The target was the 50S ribosomal protein L9 of a Parcubacteria group bacterium, or possibly one domain of it. The binding site combined a helical face with a neighbouring stretch of strand and loop that carried a histidine.

Target sequence: MKISTTIEKTAEEELKKIQELASGIDGFEVTIQVKVGEEGQLFESINQQKISDKLKDSGFEVKKSQIDLPDPIKELGEFPVKINLEHNLEAEIKVIVAEEKI

Starting sequence of the 93-residue minibinder: SFRRLARRLNFYMFVLTIIFRRYGLDAESIKARLKIVEESSKSLEEEAERVIELIEEEMSGQPMSELAAAILEILKKPLRRLLREIREEARRQ

Here is the predicted structure of the unmutated complex.
Amino acid sequence: MKISTTIEKTAEEELKKIQELASGIDGFEVTIQVKVGEEGQLFESINQQKISDKLKDSGFEVKKSQIDLPDPIKELGEFPVKINLEHNLEAEIKVIVAEEKI
Amino acid sequence: SFRRLARRLNFYMFVLTIIFRRYGLDAESIKARLKIVEESSKSLEEEAERVIELIEEEMSGQPMSELAAAILEILKKPLRRLLREIREEARRQ
């Protein structure tokens, strides 16, 4: 009884965390710091792989093929990016490309 | 509407995959089995029923930690509620 009740409480907490993680990808904000040149151009463009890596750092396992980004991001700003999830689900994240400070 | 209910079912399928990955179960196998359920089911009701059956089959067919089993057992509760809502919606049609 006591052990079962403890496991049930832990399981409820874990399921809640997993559900929060799963629902949290829609509207998630990913900030990528980049270096810019004298004319404001990015030293590097932001591609699907970079976004995938950043999402993984936040606990979202999203393959680059799931990220709808036809052209790499080449400027500072905020960019809505669609993510194709399993089971015909879609999410939209916000990729924030910001200038790296010293 | 059936669209709203289908989104809820898809959400739980996604959650199930995450559970399998986190607790050392075969996430790729469950994804493939869920895809078959999605593709071969004739109705949302059948799809929801088969998702619940799949969870029960996985729980009885392989060893897993007490915690993983408890999580899957708890997940069946909202799935059963969803199935009831789907059946009610079907009657309104």

All structures and binding effects described here were computed, and however plausible, none was measured.

In the starting design, binder helix 1 spanned the site, from target Glu14, Ile18 and Ala22 to target Leu85, His87 and Leu89. Binder helix 2 met target Glu86 and His87, and helix 4 lay along the target from Ile7 to Leu15. Each step made substitutions in the best binder so far, termed the reference, and was compared with it.

## Step 1: Phe11

The model suggested that changing phenylalanine 11 to methionine did not affect recognition of the target. Methionine kept the ring's contacts with target Ala22 and Ser23 and exchanged Gln19 for Leu89, while binder Arg22 gained a salt bridge to target Glu14. A flexible nonpolar chain apparently served about as well as the ring, and the reference was unchanged.

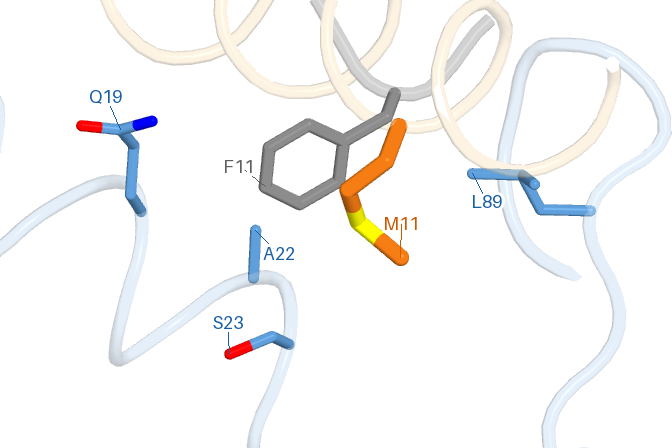
Phenylalanine 11 (gray) to methionine (orange), with target Gln19, Ala22, Ser23 and Leu89 (blue). These views use one predicted model apiece and draw its polar contacts as dashes; some don't hold up in repeat predictions, and the text doesn't count them.

## Step 2: Met13

For methionine 13 to tryptophan, the prediction was a probable loss in affinity. Methionine had rested against target His87, whereas tryptophan lay against Glu86, and binder Asn10 lost its hydrogen bond and packing with target His87. The bulky indole may have disturbed the fit around this loop, and it was not kept.

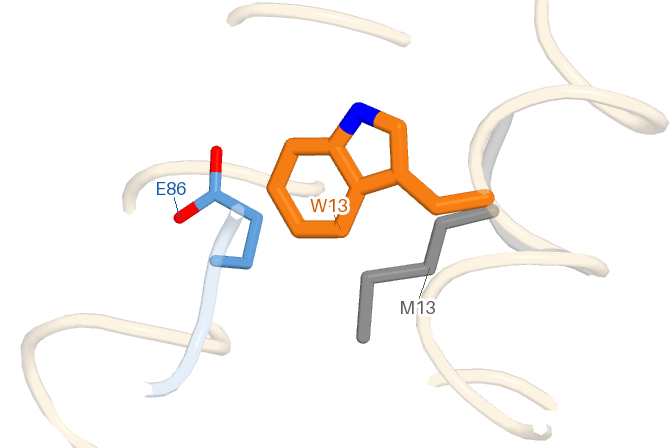
Methionine 13 to tryptophan beside target Glu86, with the old binder superposed on the new pose.

## Step 3: Leu67

With leucine 67 changed to glutamate, predicted binding was reduced. Leucine had covered target Thr10 and Ala11, but the variant could not be placed reliably, so its contacts were unknown. A carboxylate would plausibly be ill suited to this small, largely nonpolar patch near target Glu14. Leucine was retained.

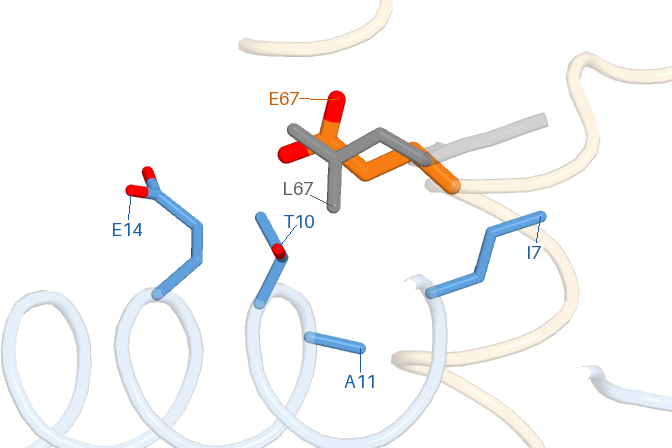
Leucine 67 to glutamate, with target Ile7, Thr10, Ala11 and Glu14.

## Step 4: Phe14

Per the model, phenylalanine 14 to isoleucine probably lowered affinity. The ring had touched both target Ala22 and Leu85, while isoleucine reached only Ala22. Binder Asn10 and Met13 also lost contacts with target His87, suggesting that a large side chain helped engage both halves of the site. The substitution was dropped.

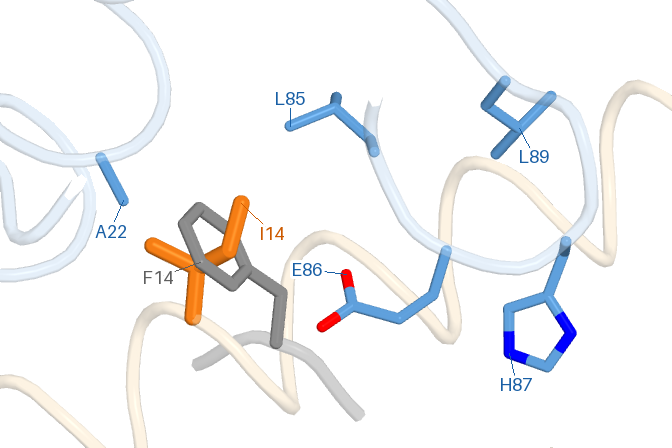
Phenylalanine 14 to isoleucine, with target Ala22, Leu85, Glu86, His87 and Leu89.

## Step 5: Glu38

Modelling indicated that glutamate 38 to lysine enhanced recognition, and this variant became the reference. Glutamate had hydrogen-bonded to target His87, whereas lysine only grazed His87 and Asn88. The histidine instead bonded to binder Thr17 and the backbone of Met13, and binder Phe14 gained target Leu89, although binder Ile19 and Arg21 lost contacts. Removing the glutamate may have freed the histidine to pair with helix 1.

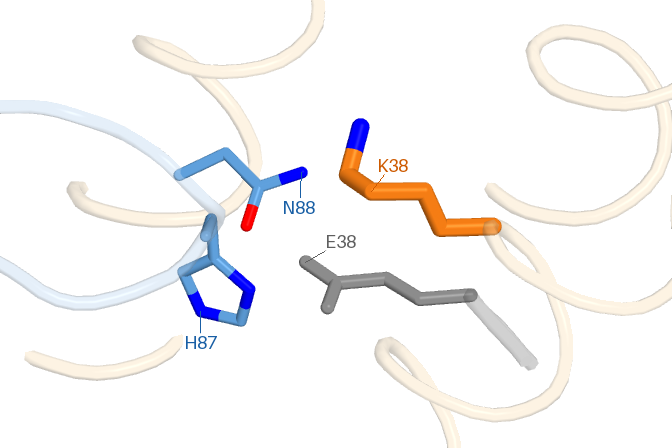
Glutamate 38 to lysine, with target His87 and Asn88.

## Step 6: Phe14

The computed result for phenylalanine 14 to tryptophan was probably no real difference in affinity. Both rings lay against target Ala22, Leu85, Glu86 and Leu89. The site seemed to accommodate the larger ring without offering it a new partner, and the reference kept phenylalanine.

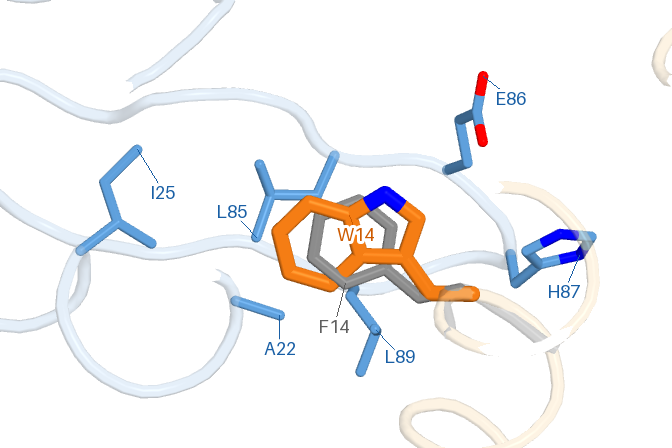
Phenylalanine 14 to tryptophan, with target Ala22, Ile25, Leu85, Glu86, His87 and Leu89.

## Step 7: Met13, Phe14 and Phe20

With methionine 13 to leucine, phenylalanine 14 to tryptophan and phenylalanine 20 to tyrosine applied, binding was predicted to be enhanced, and all three were carried forward. Leucine preserved the packing and backbone hydrogen bond with target His87, and tryptophan now also reached target Ile25. Position 20 had no consistent target contact before or after. Broader nonpolar packing may have helped, but tryptophan alone had been neutral, so no single substitution could be credited.

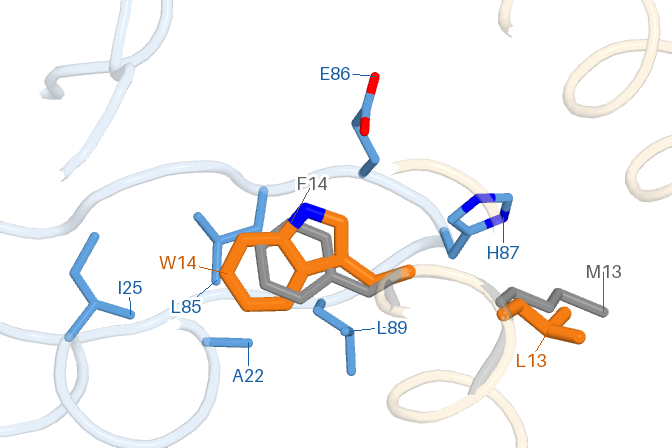
Methionine 13 to leucine and phenylalanine 14 to tryptophan, with target Ala22, Ile25, Leu85, Glu86, His87 and Leu89.

## Step 8: Arg22

According to the model, arginine 22 to valine probably lowered affinity sharply. Arginine had leaned on target Ile18, whereas valine made no lasting contact. The short, branched side chain presumably lacked the necessary reach, and valine is also less favourable in helices. Arginine stayed in the reference.

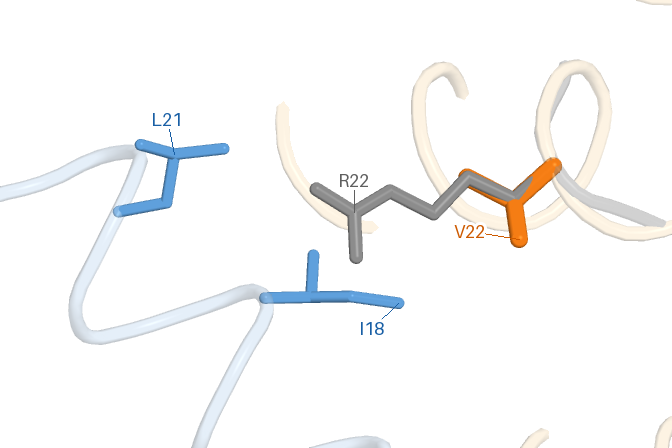
Arginine 22 to valine, with target Ile18 and Leu21.

## Step 9: Phe11, Leu67 and Ala69

The model suggested that phenylalanine 11 to tyrosine, leucine 67 to arginine and alanine 69 to arginine together hindered recognition. Tyrosine hydrogen-bonded to the backbone of target Gln19 but gave up Ala22 and Ser23. Binder Arg67 traded packing against target Thr10 and Ala11 for a salt bridge to Glu14. Binder Arg69 newly touched target Met1, and binder Trp14 lost target Ile25. The new polar bonds seemingly did not repay the lost packing, although individual effects could not be separated. None was kept.

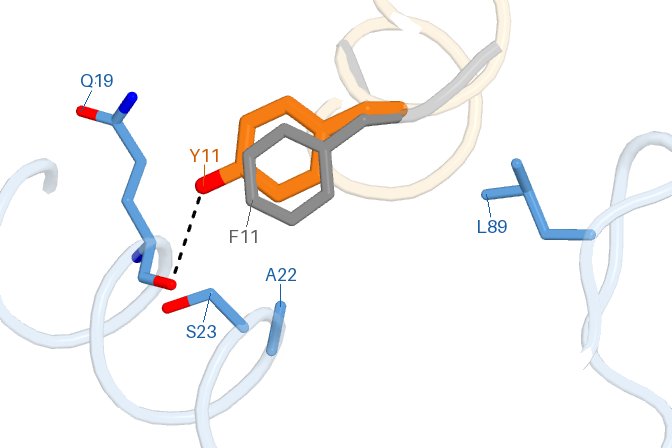
Phenylalanine 11 to tyrosine, with target Gln19, Ala22, Ser23 and Leu89.

## Step 10: Ile74

For isoleucine 74 to histidine, the prediction was essentially unchanged affinity. Isoleucine had contacted target Ala11, Glu12 and Leu15; histidine kept only Glu12 and added a hydrogen bond to target Glu8. That bond may have offset the lost nonpolar contact, and the reference stood.

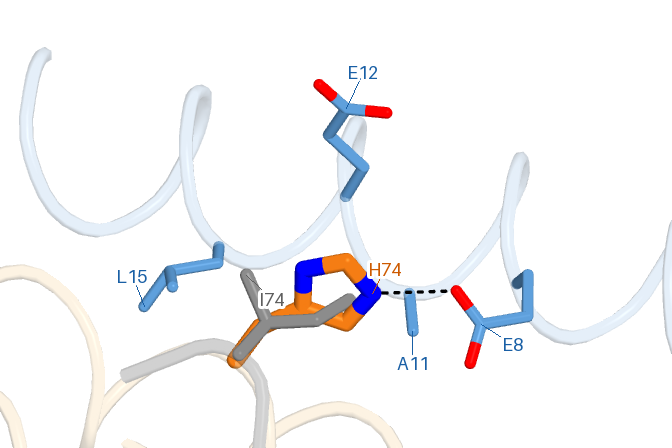
Isoleucine 74 to histidine, with target Glu8, Ala11, Glu12 and Leu15.

## Step 11: Asn10

With asparagine 10 changed to glycine, modelled binding was greatly reduced. Asparagine had hydrogen-bonded to the backbone of target His87 and nestled against His87 and Leu89, both of which glycine scarcely reached. Binder Thr17 also lost its bond to target His87, and binder Trp14 lost target Leu89. A new salt bridge from binder Glu28 to target Lys63 evidently did not compensate, and the variant was set aside.

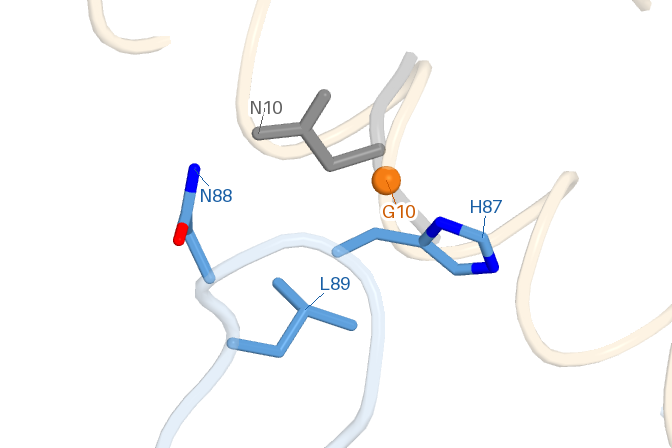
Asparagine 10 to glycine, with target His87, Asn88 and Leu89.

## Step 12: Ala70

Per the model, alanine 70 to aspartate probably lowered affinity. Both residues only brushed target Ile7 and Ala11, so the contacts did not explain the result. A charge beside these nonpolar residues may have been costly to desolvate. Alanine was retained.

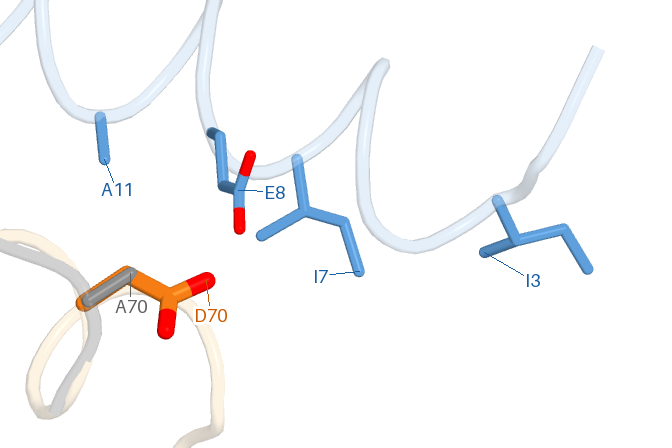
Alanine 70 to aspartate, with target Ile3, Ile7, Glu8 and Ala11.

## Step 13: Asn10

Modelling indicated that asparagine 10 to leucine severely hindered recognition. Leucine, similar in size but unable to hydrogen-bond through its side chain, kept only target Leu89. Binder Leu13 also lost its hold on target His87, and binder Trp14 lost target Glu86. Filling the space thus appeared insufficient, and leucine was not adopted.

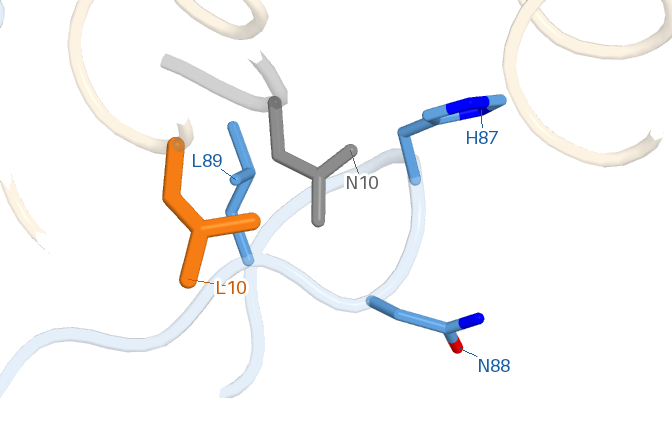
Asparagine 10 to leucine, with target His87, Asn88 and Leu89.

## Step 14: Asn10

The computed result for asparagine 10 to tyrosine was a probable loss in affinity. Tyrosine touched target Leu89 but lost the hydrogen bond and packing with His87. Neighbouring contacts survived, which may explain why the penalty was smaller than with glycine or leucine. The reference kept asparagine.

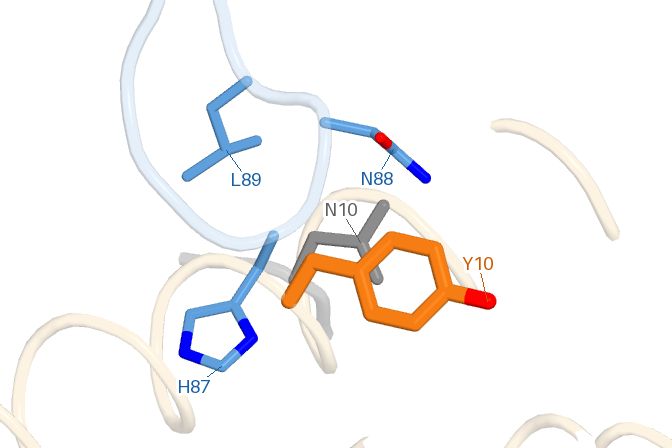
Asparagine 10 to tyrosine, with target His87, Asn88 and Leu89.

## Step 15: Tyr12

With tyrosine 12 changed to asparagine, predicted binding was enhanced, and the variant became the reference. Tyrosine had made only marginal contact with target Gln19, and asparagine had no persistent partner on the target. The contacts did not account for this gain from a smaller polar residue at the interface edge.

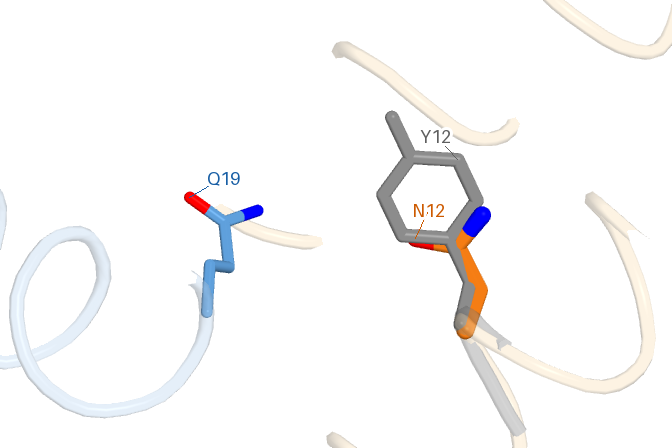
Tyrosine 12 to asparagine, with target Gln19.

## Step 16: Glu66

According to the model, glutamate 66 to tyrosine probably did not alter affinity. Glutamate had rested against target Ile7, which the ring only skimmed. Neither the charge nor close packing seemed important here, and the reference was left as it was.

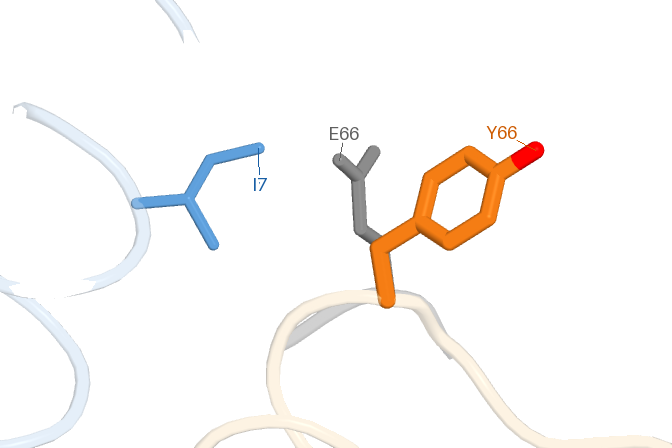
Glutamate 66 to tyrosine, with target Ile7.

## Step 17: Asn10, Phe11 and Glu66

The model suggested that asparagine 10 to glutamine, phenylalanine 11 to tyrosine and glutamate 66 to alanine together strongly hindered recognition. Glutamine made no stable contact, tyrosine bonded to the backbone of target Gln19, and alanine hardly reached target Ile7. The binder shifted, separating its Leu13 from target His87 and its Trp14 from target Glu86. An amide one methylene too long would fit the other results at position 10, but its effect was not isolated. All three were discarded.

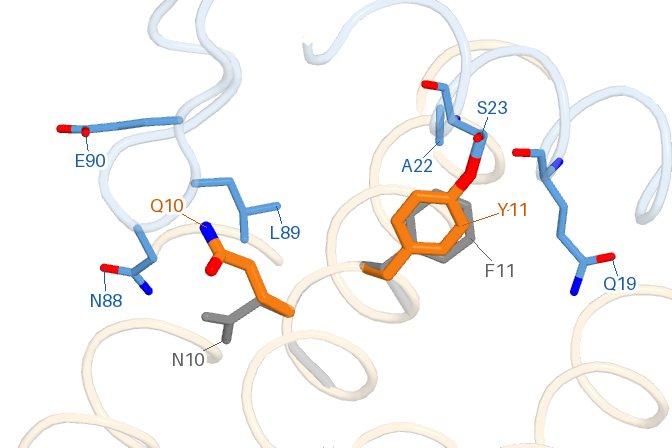
Asparagine 10 to glutamine and phenylalanine 11 to tyrosine, with target Gln19, Ala22, Ser23, Asn88, Leu89 and Glu90 and the old binder superposed on the new pose.

## Step 18: Leu13, Arg21 and Leu75

For leucine 13 to phenylalanine, arginine 21 to asparagine and leucine 75 to asparagine, the prediction was a large loss in affinity. The original residues had, respectively, engaged target His87, formed a salt bridge with Glu86 and covered Leu15. No reliable placement emerged for the variant, so crowding, lost charge pairing and lost nonpolar contact all remained possible causes. The reference was retained.

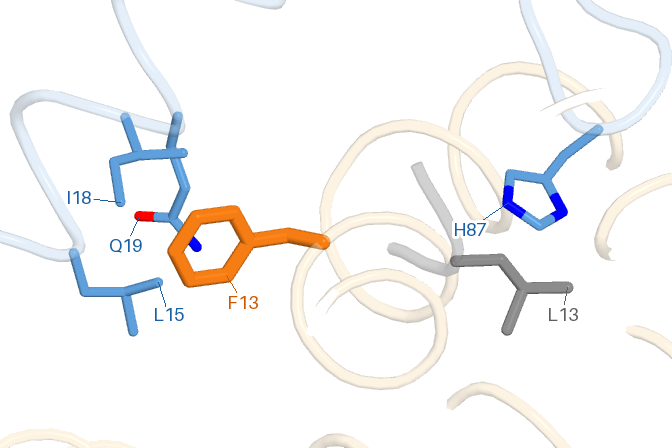
Leucine 13 to phenylalanine, with target Leu15, Ile18, Gln19 and His87 and the variant superposed on the earlier pose.

## Resulting design and target preferences

The best design overall was that of step 15: SFRRLARRLNFNLWVLTIIYRRYGLDAESIKARLKIVKESSKSLEEEAERVIELIEEEMSGQPMSELAAAILEILKKPLRRLLREIREEARRQ

It carried tyrosine 12 to asparagine, methionine 13 to leucine, phenylalanine 14 to tryptophan, phenylalanine 20 to tyrosine and glutamate 38 to lysine. Its predicted binding was far better than that of the starting design, and its interface was modelled with confidence.

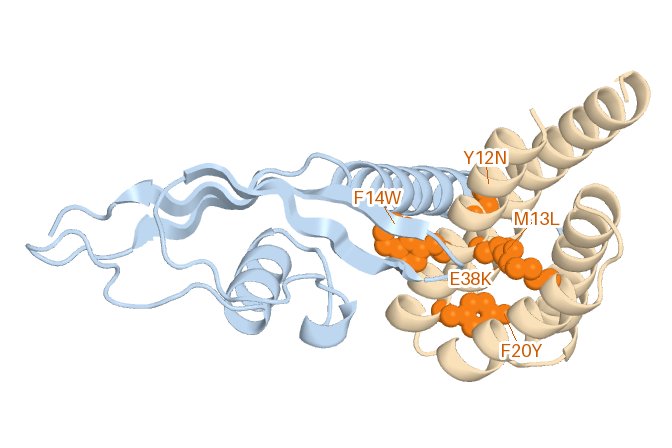
The final complex, with the target pale blue, the binder pale orange and side chains differing from the start as orange spheres.

The predictions favoured a binder that held target His87 through hydrogen bonds from Asn10, Thr17 and the backbone of residue 13, with lysine preferred to a potentially competing glutamate at position 38. They also favoured a large aromatic residue at binder position 14, bridging target Ala22 and Leu85, leucine or methionine at 13, and the long arginine at 22 against target Ile18. Nonpolar binder Leu67, Ile71, Ile74 and Leu75 covered the target helix around Ala11 and Leu15. At the other binder positions tested, asparagine was preferred to tyrosine at 12, while methionine at 11 and tyrosine at 66 were tolerated, as was histidine in place of Ile74.

The predictions disfavoured every replacement tried for binder Asn10, tryptophan at 13, shorter branched residues at 14 and 22, and acidic side chains at 67 and 70.